The binder covered a patch of an HMA domain-containing protein from Flavobacteriaceae where a lysine-rich helix lay beside a β-strand, with hydrophobic side chains between them and an acidic loop at the strand's end. All structures and binding changes described here were predicted by computation, and none was observed experimentally.

Target sequence: MISPFYHNRKRNIRIHILKTNINSKVAINTIKLLFKSHPGIIKWSVDLEDVDKVLRVETNQTLDKNDIIEQVSAKGIYCEELV

Starting nanobody (VHH) sequence: QVQLVESGGGPVEAGGSLRLSCAASGRTFSIREMAWFRQAPGKEREFLSVLDLDTNRTSIADSVKGRFTMSRDPAKITVYLQMNGLKPEDTAVYYCAALDFSISLGAVEEDFMDDWGQGTQVTVSS

This is the structural model for those sequences.
Amino acid sequence: MISPFYHNRKRNIRIHILKTNINSKVAINTIKLLFKSHPGIIKWSVDLEDVDKVLRVETNQTLDKNDIIEQVSAKGIYCEELV
Amino acid sequence: QVQLVESGGGPVEAGGSLRLSCAASGRTFSIREMAWFRQAPGKEREFLSVLDLDTNRTSIADSVKGRFTMSRDPAKITVYLQMNGLKPEDTAVYYCAALDFSISLGAVEEDFMDDWGQGTQVTVSS
Repeated sequence: MISPFYHNRKRNIRIHILKTNINSKVAINTIKLLFKSHPGIIKWSVDLEDVDKVLRVETNQTLDKNDIIEQVSAKGIYCEELV
Repeated sequence: QVQLVESGGGPVEAGGSLRLSCAASGRTFSIREMAWFRQAPGKEREFLSVLDLDTNRTSIADSVKGRFTMSRDPAKITVYLQMNGLKPEDTAVYYCAALDFSISLGAVEEDFMDDWGQGTQVTVSS
């Protein structure tokens, strides 16, 4: 019998994939501080080798894609949905 | 809210080996990468190695490549630094660190780290 605890953990993760212009230590530290203040942010990564500087964010159900885009953009970092 | 505890340091003769361990506890679900740094007396903290816990990919600094290897315990949030062919210039305090993000594998900046251990002393005698 699989415990409800195990199932909830797998089903409550959202993945957000965003295009950005993150390409500096300053920008990385800005995102780090921003995301540290939001308990709904679990983990994240930036692919600096990608031309789109793809920001991948794992969150719980309390954050949607537009919330992340708005907050990152407010820090002066270009951010939009990656189609 | 993450606690990191290093162990396995101590005195060793030149040419010898040590294995350092770093155990993480607390809110470990948010750890993405764990890293090893060291600081010799009077020097800046130096990056040694990083492991991405989600992918198991590692990167190691050129200065210790071939002598040092990073690995992890498959069952718990613990990483290791295997140090072979130790030299007196390897004498330092060795630190474990953790962060909740990853950038493309490569050198990891000291000021990216969220959490640090207290360090373990390695002393290599000639």

Numbering runs sequentially along each chain, without an antibody scheme. At the start, the binder's CDR3 paired backbone to backbone with target W44 and V46, rested F101, I103 and F112 against target I28, and formed salt bridges with target K25, K32 and K36. CDR1 and CDR2 met the target around K43.

## Variant 1: F101→W

Predicted affinity for the F101→W variant went down. In CDR3, F101 had nestled against target I28, K32 and W44. With the larger tryptophan, the binder could not be placed reliably, so the cause was unclear. The starting design stayed.

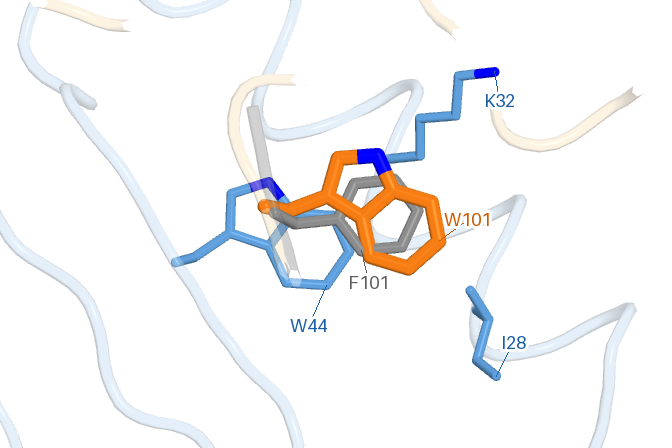
F101→W, with the old side chain in gray, the new one in orange and target I28, K32 and W44 in blue. Each close-up shows one of several predicted models, with close polar atoms joined by dashes; some don't hold up in repeat predictions, and the text doesn't count them.

## Variant 2: F101→W, G106→N

Compared with the starting design, F101→W plus G106→N was predicted to bind worse. Binder G106, also in CDR3, had made no lasting target contact. Asparagine there did not rescue the tryptophan design, whose placement was again uncertain, and the pair was dropped.

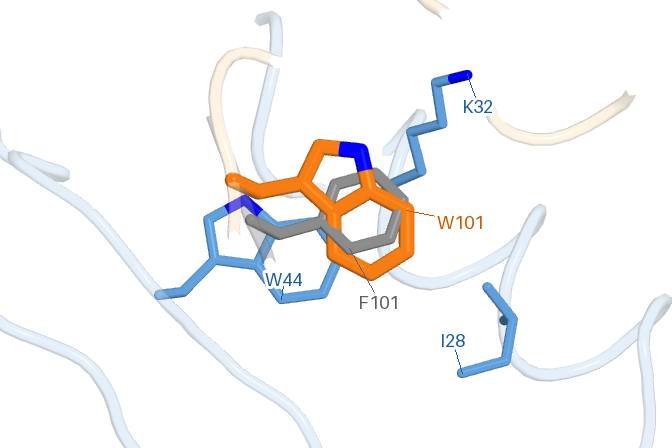
F101→W beside target I28, K32 and W44.

## Variant 3: E33→Q, F101→W

The computed verdict on E33→Q with F101→W was greatly improved binding, and both were carried forward. Binder W101 kept the phenylalanine's partners and also reached target V46, while binder S102 and A107 gained contact with target S45 and L48, respectively. Binder F29 left target I42.

Only E33→Q separated this from variant 1, so it made the difference, at least alongside tryptophan. Yet neither residue at this CDR1 position touched the target steadily. Removing the charge may have helped the binder's loops settle.

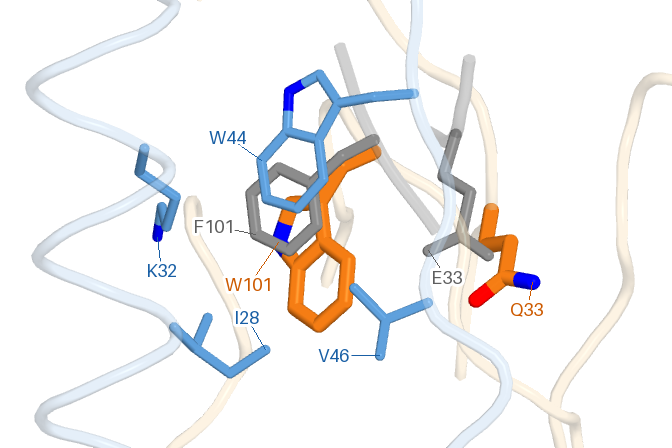
F101→W and E33→Q, with target I28, K32, W44 and V46.

## Variant 4: W101→I

Basically, W101→I pushed predicted binding sharply downward, and tryptophan stayed. Isoleucine still touched target I28 and W44 but missed K32 and V46, and binder S102 lost its backbone hydrogen bond to target W44. A short, branched side chain probably filled the space between helix and strand too poorly to support the pairing.

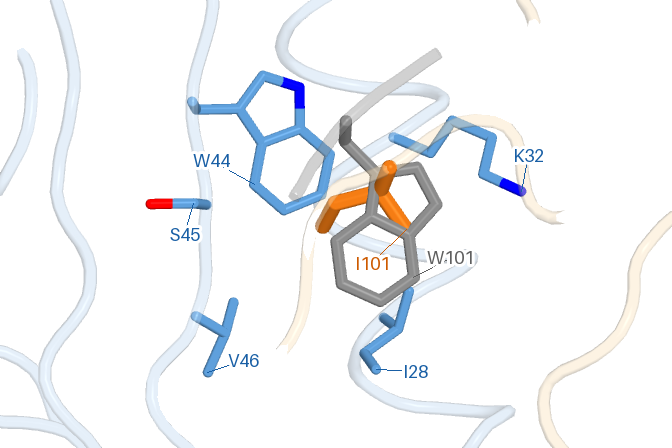
W101→I among target I28, K32, W44, S45 and V46.

## Variant 5: G106→R

Assessed with G106→R, the binder was predicted to underperform the best design so far. There, G106 formed a backbone hydrogen bond to target E49. Arginine merely lay against that glutamate, with no salt bridge despite their opposite charges. Glycine, which may allow a backbone shape that suits this contact, was kept.

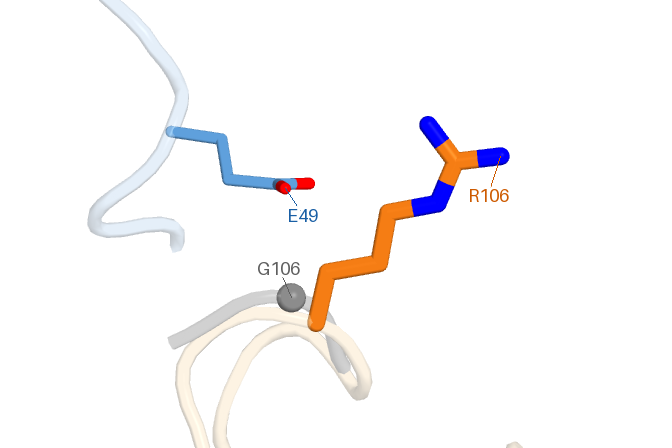
G106→R next to target E49.

## Variant 6: G106→N, A107→G

Predicted affinity fell with G106→N and A107→G, and neither was kept. Asparagine touched and hydrogen-bonded to target E49, but removing the alanine's methyl group cost the contact with target L48. Binder W101 also lost target V46. The lost hydrophobic packing may have mattered, although the two mutations were not separated.

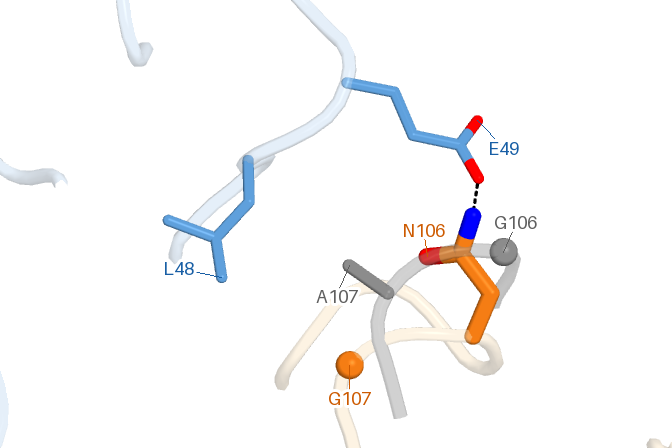
G106→N and A107→G by target L48 and E49.

## Variant 7: R32→Q, D52→N, D54→E, M113→F

Against the best design so far, R32→Q, D52→N, D54→E and M113→F together gave better predicted binding, and all four were carried forward. In CDR1, glutamine kept the contact with target K43 without putting a second positive charge beside it. In CDR2, E54 preserved the salt bridge to that lysine, and position 52 still made no steady contact. In CDR3, F113 only grazed target K32.

Binder F112 gained target N29, while binder W101 lost target V46, among other shifts. Relief of charge repulsion was a plausible contributor, but no single mutation could be credited.

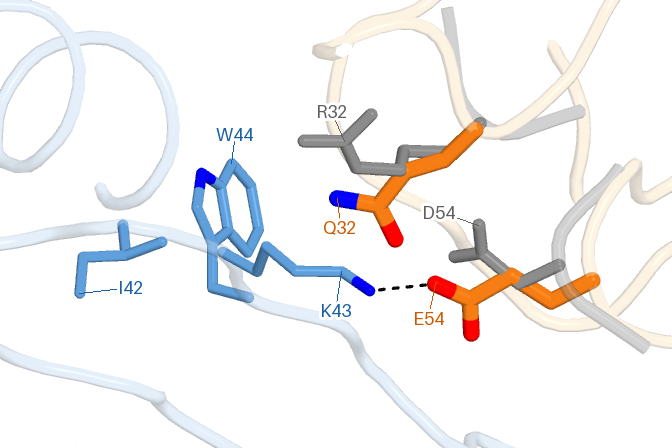
R32→Q and D54→E near target I42, K43 and W44.

## Variant 8: Q32→E, F112→W

The modelled verdict on Q32→E with F112→W was much reduced binding, so both were discarded. Binder E32 gained a salt bridge to target K43. In CDR3, F112 had lain against target K25, I28 and N29, with a backbone hydrogen bond to K32. Tryptophan lost that bond and the K25 contact, instead touching I28 and K32 and hydrogen-bonding to N29. A poorer fit on the helix may have outweighed the new charge pair.

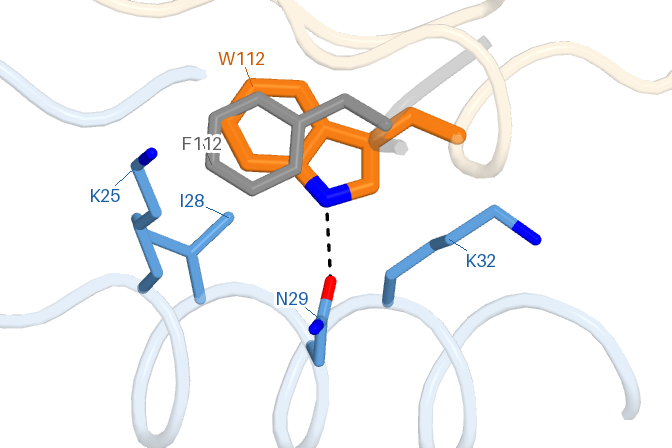
F112→W against target K25, I28, N29 and K32.

## Variant 9: I103→L, F112→G

Put simply, I103→L with F112→G drove predicted binding far downward, and neither was kept. Binder I103 had bridged target I28 and L48. Leucine changed its branching, while glycine removed the ring that had covered the target helix. No dependable complex emerged, so lost hydrophobic packing was only a likely explanation.

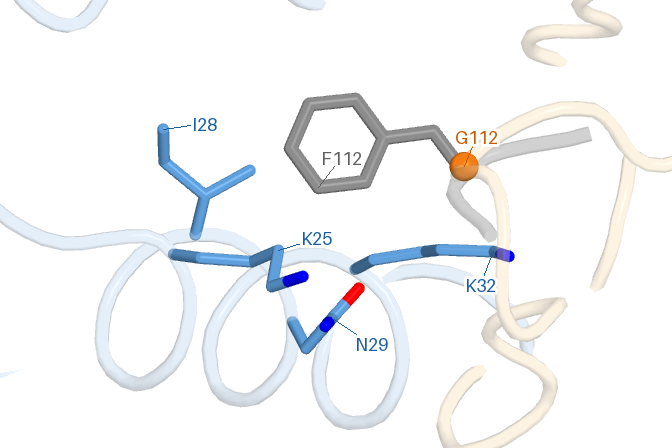
F112→G laid onto the earlier design's pose, with target K25, I28, N29 and K32.

## Variant 10: A107→Y

With A107→Y, the binder outperformed the best design so far in predicted affinity, and the mutation was carried forward. Alanine at this CDR3 position had by then only brushed target L48, whereas tyrosine packed against it. Binder S104 also gained a hydrogen bond to target D47. The broad ring probably covered the leucine more fully than a methyl group could.

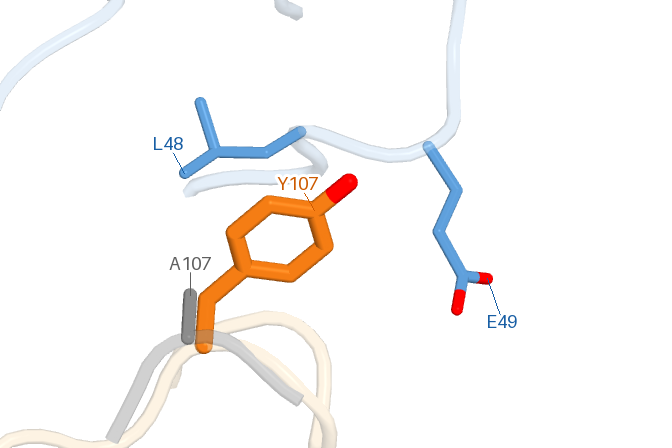
A107→Y beside target L48 and E49.

## Variant 11: Q32→R, W101→F, Y107→S, F113→M

Predicted affinity dropped steeply with Q32→R, W101→F, Y107→S and F113→M, and the set was rejected. All four positions kept their target partners, but target N29 lost its hydrogen bond with binder D111 and its contact with binder F112. A positive charge near target K43 and a smaller side chain on target L48 may also have hurt. The contacts did not clearly explain so large a loss.

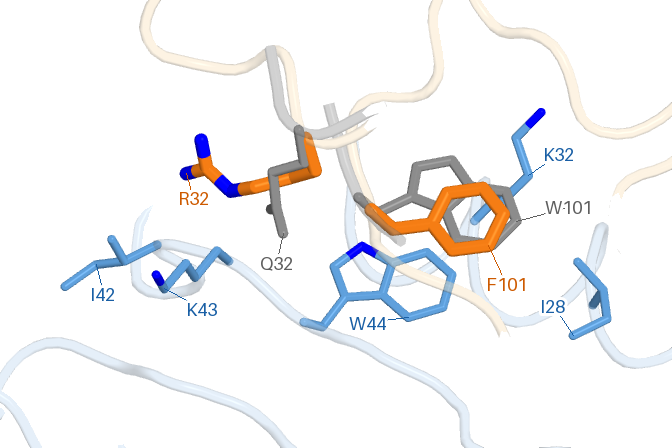
W101→F and Q32→R, with target I28, K32, I42, K43 and W44.

## Variant 12: S104→Y, D111→L, F112→Q, D114→E

Relative to the best design so far, S104→Y, D111→L, F112→Q and D114→E were computed to bind far worse, and none was kept. Binder S104 had hydrogen-bonded to target V46, D47 and L48. Binder D111 and F112 had held the helix around target K25 and N29, and binder D114 had paired with target K32 and K36. With so much of CDR3 altered and no trustworthy placement, the damage could not be assigned.

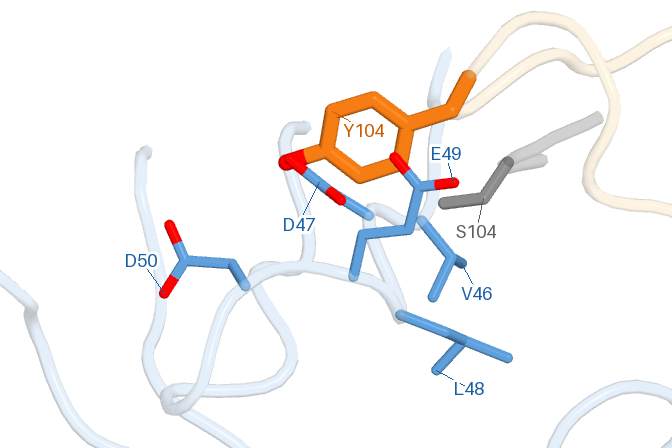
S104→Y laid onto the earlier design's pose, with target V46, D47, L48, E49 and D50.

## Variant 13: F112→M

The predicted verdict on F112→M was reduced binding, so phenylalanine stayed. Methionine kept the backbone hydrogen bond to target K32 but lost the packing against K25, I28 and N29. Binder D111 also let go of the helix, although binder E109 gained a salt bridge to target K25. A flexible hydrophobic chain apparently could not replace the flat ring.

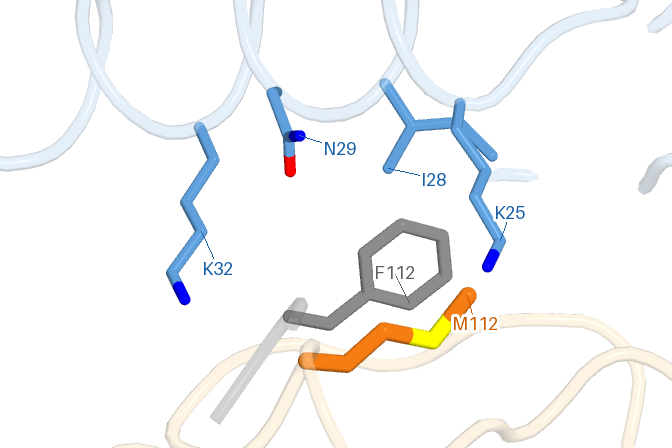
F112→M facing target K25, I28, N29 and K32.

## Variant 14: W101→F

Basically, W101→F left predicted binding about where it was, and tryptophan was retained. Both rings touched target I28, K32 and W44. Binder S102 gained contact with target S45, while binder E54 lost its salt bridge to target K43. Either aromatic seemed adequate in this background, so this mutation alone was unlikely to explain variant 11.

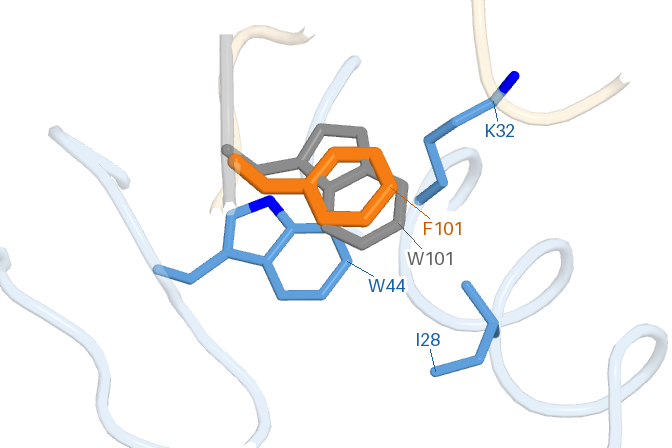
W101→F among target I28, K32 and W44.

## Variant 15: Q32→R, W101→F, S104→T, Y107→A

Assessed with Q32→R, W101→F, S104→T and Y107→A, the binder was expected to underperform the best design so far, which stayed. Arginine hydrogen-bonded to the backbone of target I42 but brought like charge close to K43, and phenylalanine kept the tryptophan's partners. Threonine retained the bonds to target V46 and L48 but lost the one to D47, and alanine scarcely reached target L48. Several small penalties may have added up.

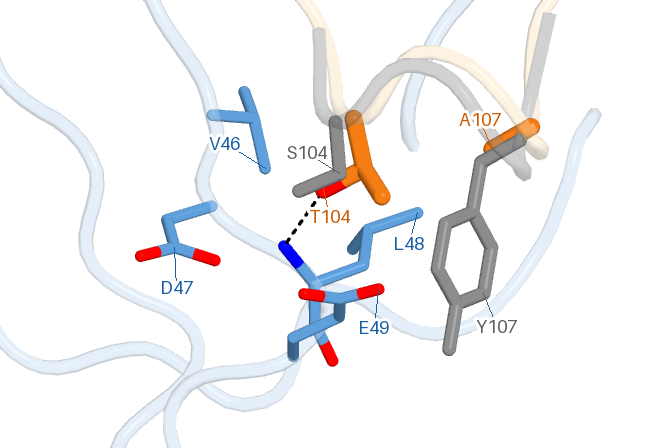
S104→T and Y107→A along target V46, D47, L48 and E49.

## Variant 16: Q32→M

Predicted affinity for the Q32→M variant stayed about the same, and glutamine was kept. Both side chains rested against target K43, suggesting that this contact did not depend on the amide and that another uncharged residue of similar length could serve.

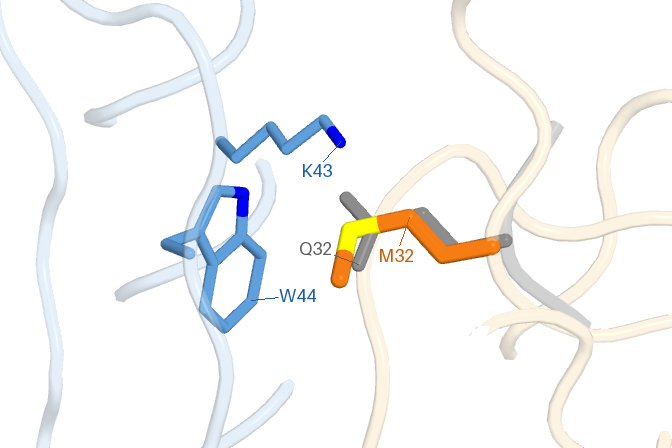
Q32→M near target K43 and W44.

## Variant 17: S102→W, Y107→W

Set against the best design so far, S102→W with Y107→W was predicted to bind far worse, and both were dropped. Binder W102 kept the backbone bonds to target W44 and V46 and added contact with S45. Binder W107 reached target N23 as well as L48. On the helix, binder D111 lost its bond to target N29, and binder E109 traded packing for a salt bridge with target K25. The bulky rings may have strained CDR3, though the contacts left the size of the loss unexplained.

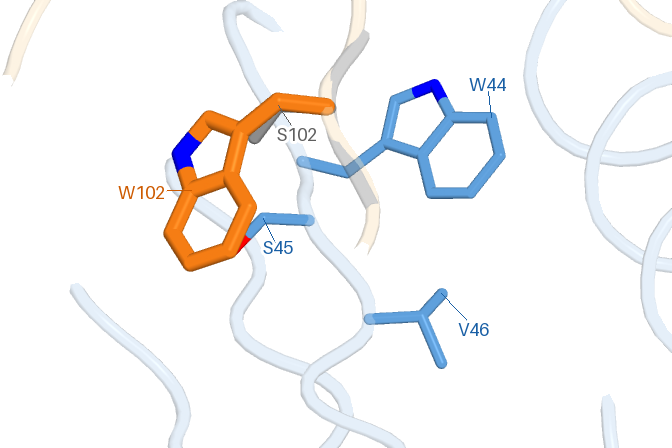
S102→W over target W44, S45 and V46.

## The best design and what the target favors

Variant 10 was the best overall, with a confidently modelled interface and far better predicted binding than the start. It carried R32→Q, E33→Q, D52→N, D54→E, F101→W, A107→Y and M113→F.

Final sequence: QVQLVESGGGPVEAGGSLRLSCAASGRTFSIQQMAWFRQAPGKEREFLSVLNLETNRTSIADSVKGRFTMSRDPAKITVYLQMNGLKPEDTAVYYCAALDWSISLGYVEEDFFDDWGQGTQVTVSS

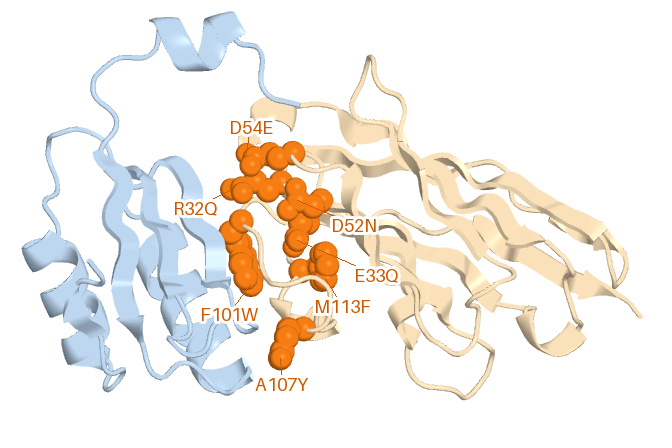
The whole final complex, with the target in pale blue, the binder in pale orange and side chains that differ from the start as orange spheres.

The predictions favored a CDR3 that paired with the target strand through small residues, S102 and S104, and covered the hydrophobic surface beside it. That meant tryptophan or phenylalanine at binder 101, I103 between target I28 and L48, tyrosine at 107 over target L48, and phenylalanine at 112 on the helix. Around this core, the favored binder kept G106, offered D111 to target N29, and set acidic residues at 54 and 114 against target lysines. It was uncharged at 32 and had glutamine at 33, which mattered without a steady target contact.

The predictions argued against isoleucine at binder 101, arginine at 106 and methionine at 112. Arginine at 32, bulky residues at 102 or 104 and other replacements of F112 also looked unfavorable, though that evidence came only from combined mutations.